The target was a DUF1018 domain-containing protein.

Target sequence: MMITNGQISKIYILVKETGLNNDILHDLIKAMFNKTSLKKLSFIEAGKLIERLGGKNSQENYIKNLEKQLGWVENPERLKGFIKSMFKKDSLKKLTKKEKSKLIEALKNMKGRKQDV

Starting minibinder sequence: MDERLQKILDEFVAIDMGIDKAIEKIAKEHNLSEETTEKMLEANDKAFEKLMEEAIDLLREHFKKEEEQQ

All structures and binding outcomes described here came from computation, not from measurement.

Benchmarked against the starting design, which served as the first parent, the L5F variant ranked about equally for predicted binding. L5, in the binder's first helix, rested against target I13, and phenylalanine did the same, while binder Q6 lost its hydrogen bond to the backbone of target G6. The larger ring found no new partner, and leucine was kept.

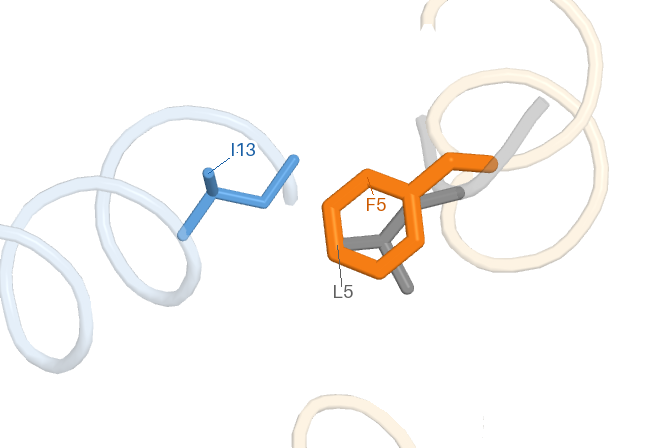
L5F is shown beside target I13, with the old side chain gray, the new one orange and the target residue blue. These views use one predicted model apiece and draw its polar contacts as dashes; the text goes by what most predictions agree on, which may be fewer bonds.

With V13F in the first helix, the prediction left the parent as by far the better binder. Valine had nestled against target N5, I8 and S9, whereas the phenylalanine variant could not be placed reliably on the target. A site that suited a small, branched side chain probably had no room for a ring, so V13 stayed.

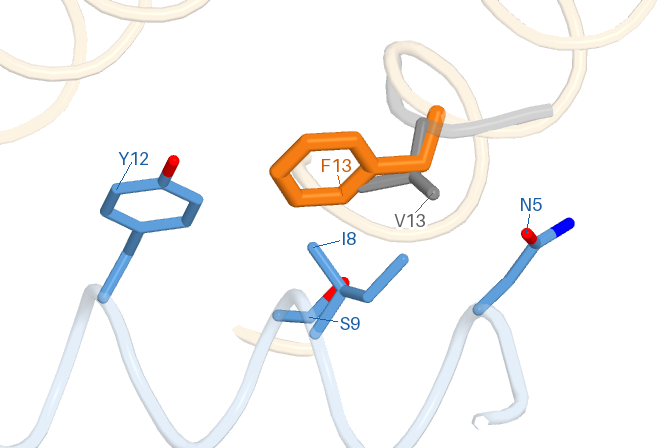
V13F is shown with target N5, I8, S9 and Y12.

In terms of predicted binding, L5M was neither a gain nor a loss relative to the parent. Methionine only grazed target I13, which leucine had leaned on. Loosening this contact at no clear cost suggested a tolerant position, and the parent was retained.

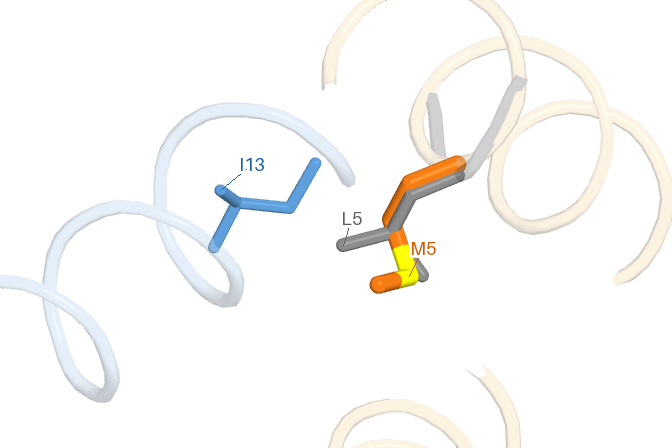
L5M is shown next to target I13.

Compared with the parent, the D45N variant ranked about level for modelled binding. In the binder's second helix, D45 lay against target K39 and formed a salt bridge with it. Asparagine stayed against the lysine and offered a hydrogen bond instead. The negative charge appeared dispensable, but the replacement was not adopted.

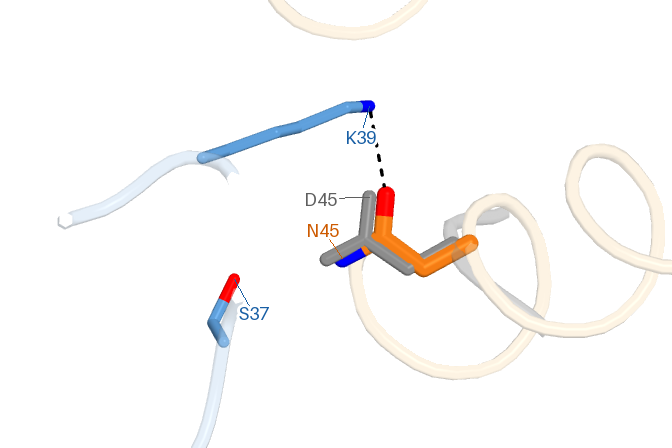
D45N is shown with target S37 and K39.

With M17D in place, the parent was expected to be roughly matched as a binder. The first-helix methionine had lain against target K39. Although aspartate can pair with lysine, here it made no lasting contact with the target, a reminder that opposite charges also need suitable reach and geometry. M17 remained.

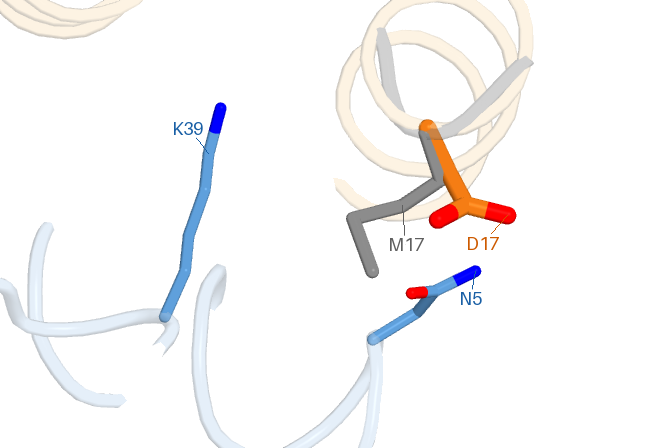
M17D is shown with target N5 and K39.

For computed binding, R60F was neither an advance nor a setback. The second-helix arginine had formed a salt bridge with target E17, while phenylalanine settled against target K16. Lysine's long hydrocarbon stem can support a ring, so one contact may have offset the other. The parent went on unchanged.

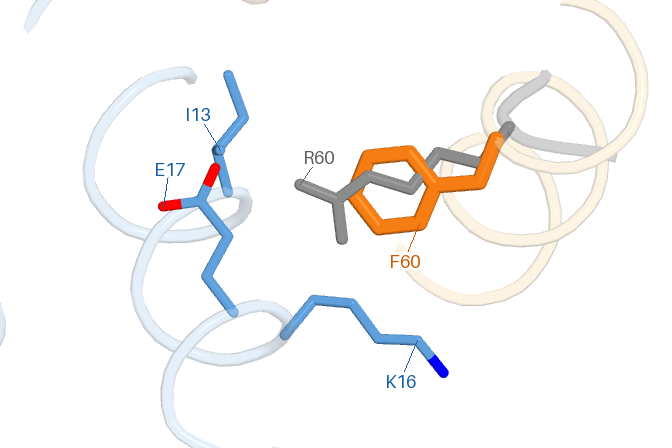
R60F is shown with target I13, K16 and E17.

Set against the parent, the V13N variant ranked lower for predicted binding and was dropped. Asparagine preserved valine's contact with target N5 and I8, and hydrogen-bonded to target S9 and the N5 backbone. Elsewhere, binder L9 gained contact with target S9, and binder E49 lost its hydrogen bond to target Y12. A polar group must shed water to enter a snug site, and the new bonds perhaps did not repay that cost.

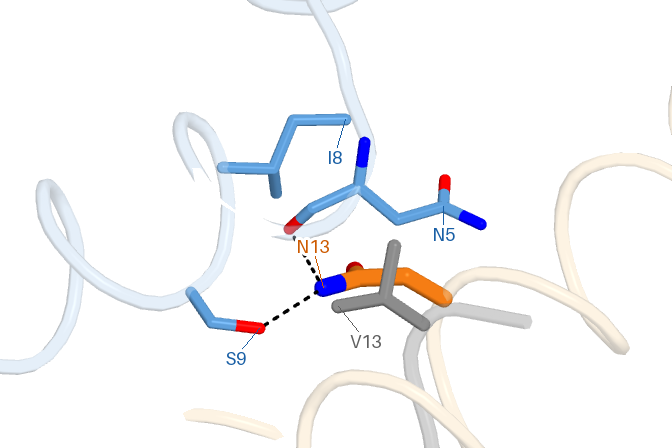
V13N is shown among target N5, I8 and S9.

Had L9Q gone ahead, it would have displaced a parent predicted to bind far better. L9, in the first helix, made a hydrophobic contact with target I13, and glutamine left the complex without a dependable predicted arrangement. This suggested that the isoleucine needed a nonpolar partner here, and leucine was retained.

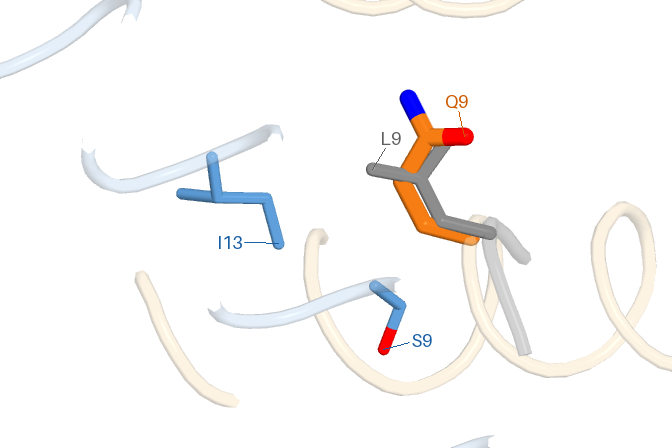
L9Q is shown with target S9 and I13.

In terms of modelled binding, D45Y was no better or worse than the parent. Tyrosine gave up aspartate's contacts with target K39, lying instead against target S37 and L38 and hydrogen-bonding to the L38 backbone. Binder E49 lost its hydrogen bond to target Y12. The changes apparently balanced out, and D45 was kept.

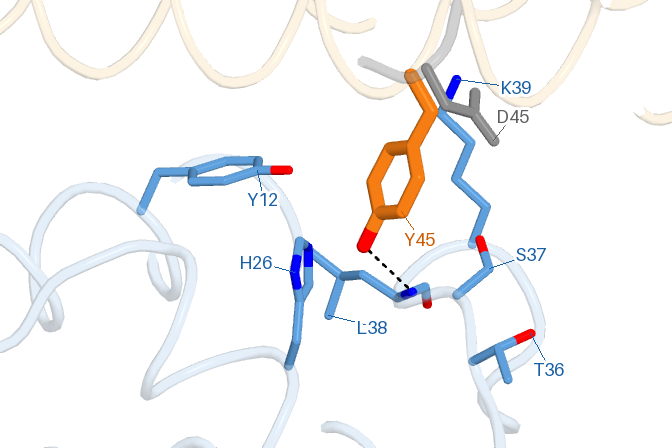
D45Y is shown with target Y12, H26, T36, S37, L38 and K39.

Benchmarked against the parent, the V13L variant ranked far lower for computed binding. Valine's fit against target N5, I8 and S9 gave way to a complex with no trustworthy placement. Leucine is also nonpolar, but it is longer and branches farther from the backbone, so size and shape seemed to matter even more than hydrophobicity. Valine stayed.

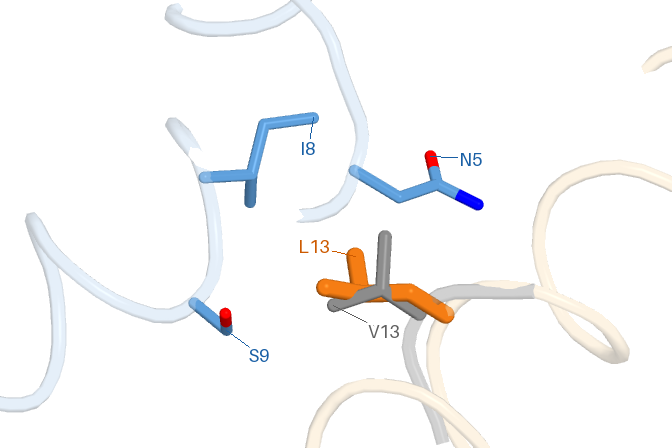
V13L is shown beside target N5, I8 and S9.

With F48L in the second helix, the parent was predicted to be outperformed as a binder. Phenylalanine had only brushed target Y12, and leucine lightly touched target I8, Y12 and K39, while binder E49 lost its hydrogen bond to Y12. These faint contacts did not explain the gain, though a smaller side chain may have let the surfaces settle together more easily. The F48L variant became the parent.

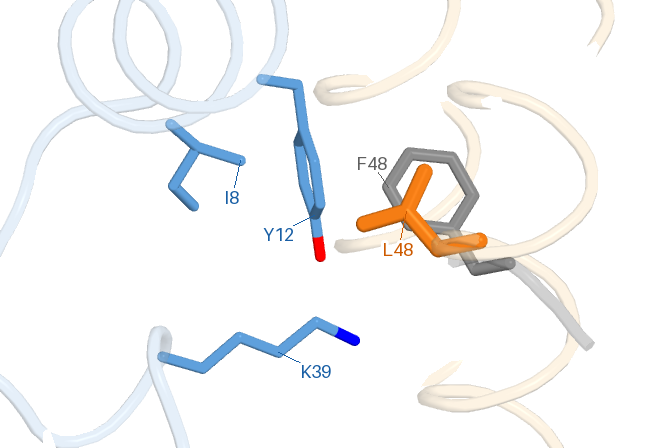
F48L is shown with target I8, Y12 and K39.

For predicted binding, D16S was an improvement over this new parent. The first-helix aspartate's salt bridge to target K39 became a hydrogen bond from serine. Binder D10 also gained a backbone hydrogen bond with target S9, while binder Q6 lost its bond to that serine. Binder D20 and D45 also paired with K39, so a small, neutral residue may have eased crowding among negative charges. D16S was carried forward with F48L.

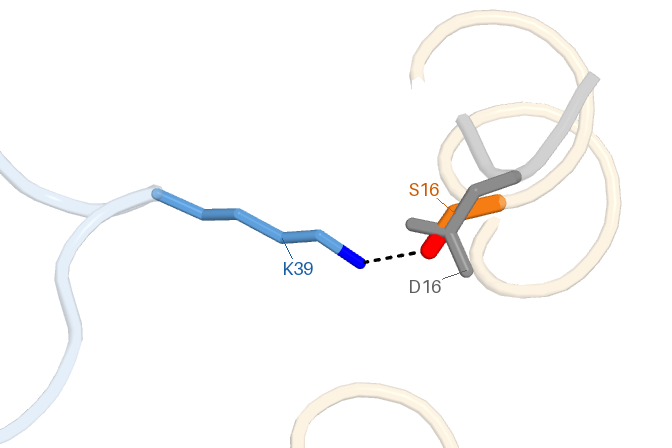
D16S is shown next to target K39.

Compared with the parent carrying F48L and D16S, the V13D variant ranked lower for modelled binding. Like valine, aspartate sat against target N5 and I8, and it added hydrogen bonds to the side chain and backbone of target S9. Binder L9 also came against S9. The cost of burying a charge probably outweighed these additions, and the replacement was set aside.

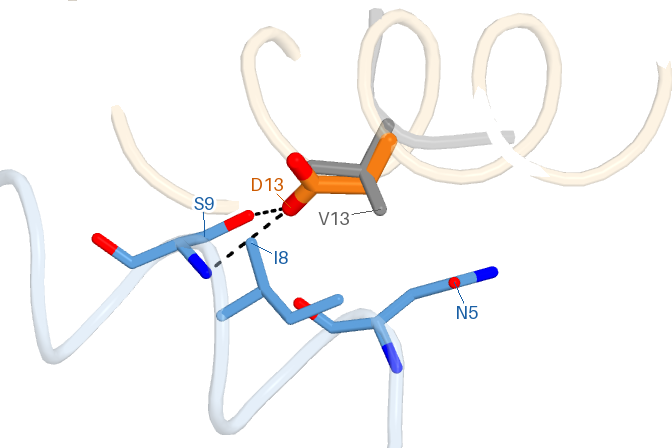
V13D is shown with target N5, I8 and S9.

Once E49D was introduced, the parent was expected to be surpassed as a binder. The second-helix glutamate had lain against target Y12, N22 and H26, hydrogen-bonding to H26. Aspartate remained against N22 and H26, hydrogen-bonded to both Y12 and H26, and made a backbone hydrogen bond with N22. Binder L48 now pressed against target Y12 and binder D20 against target K39, although binder D10 lost its backbone bond with target S9. The same charge on a shorter side chain seemed to fit this polar patch more closely, and E49D joined the parent.

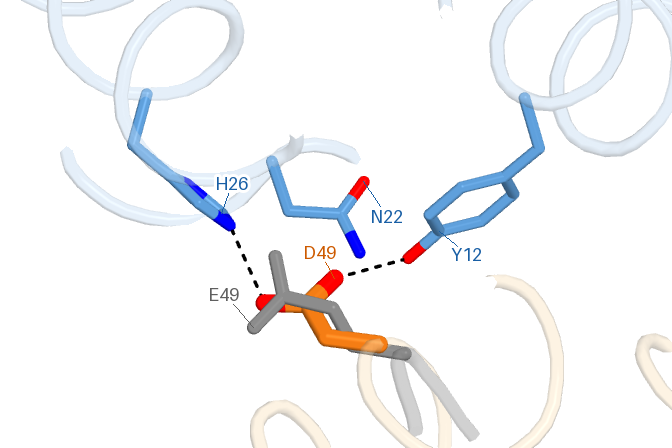
E49D is shown among target Y12, N22 and H26.

In terms of computed binding, M52W was a large step backward from the parent. The second-helix methionine had rested on target Y12, whereas tryptophan held no consistent contact with the target. Its rigid, bulky ring probably could not fit where a flexible chain had, so M52 was kept.

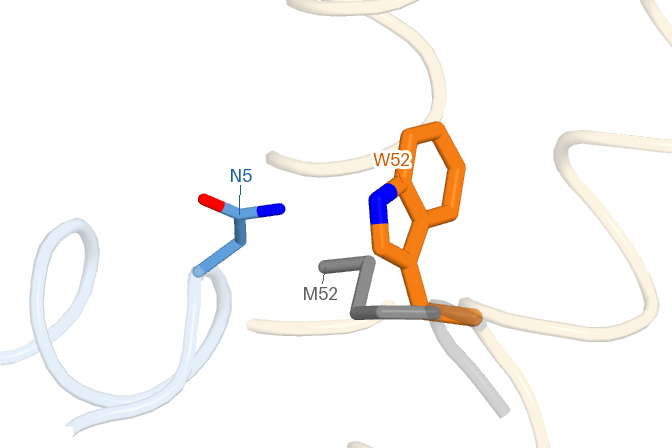
M52W is shown with target N5, with the old binder laid onto the new pose.

Set against the parent, the S16H variant ranked lower for predicted binding. Histidine hydrogen-bonded to target K39 as serine had, but binder D20 no longer lay against that lysine, and binder D45 lost a hydrogen bond to target S37. The larger side chain may have preserved its own bond while disturbing its neighbours. Serine was retained.

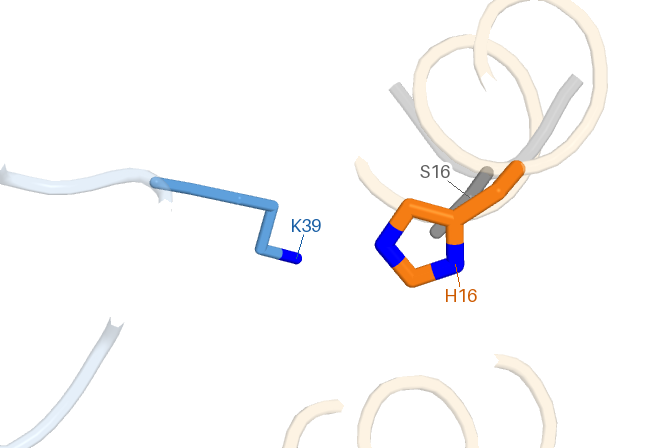
S16H is shown beside target K39.

The best design overall combined D16S, F48L and E49D. It ranked far above the starting design for predicted binding, and its interface was modelled with confidence.

Final minibinder sequence: MDERLQKILDEFVAISMGIDKAIEKIAKEHNLSEETTEKMLEANDKALDKLMEEAIDLLREHFKKEEEQQ

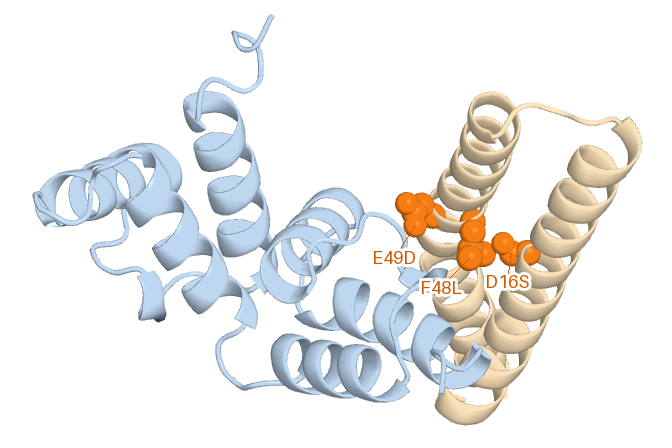
The whole final complex is shown with the target pale blue, the binder pale orange and the side chains changed by D16S, F48L and E49D as orange spheres.

Taken together, the predictions favored a closely fitted nonpolar core: binder L9 against target I13, binder V13 against target N5 and I8, and binder L48 and M52 against target Y12. Around it, they preferred a short acidic side chain at binder position 49, facing target Y12, N22 and H26, and a small, neutral hydrogen-bonding one at position 16, facing target K39. Binder I56 also lay against target Y12, I13 and K16, and binder D20 and D57 formed salt bridges with target K39 and K16 respectively, but their importance went untested. Binder positions 5, 17, 45 and 60 tolerated the replacements tried without benefiting from them. The predictions argued against extra bulk at binder positions 13, 16 and 52, and against polar side chains at 9 and 13, even when those at 13 added hydrogen bonds.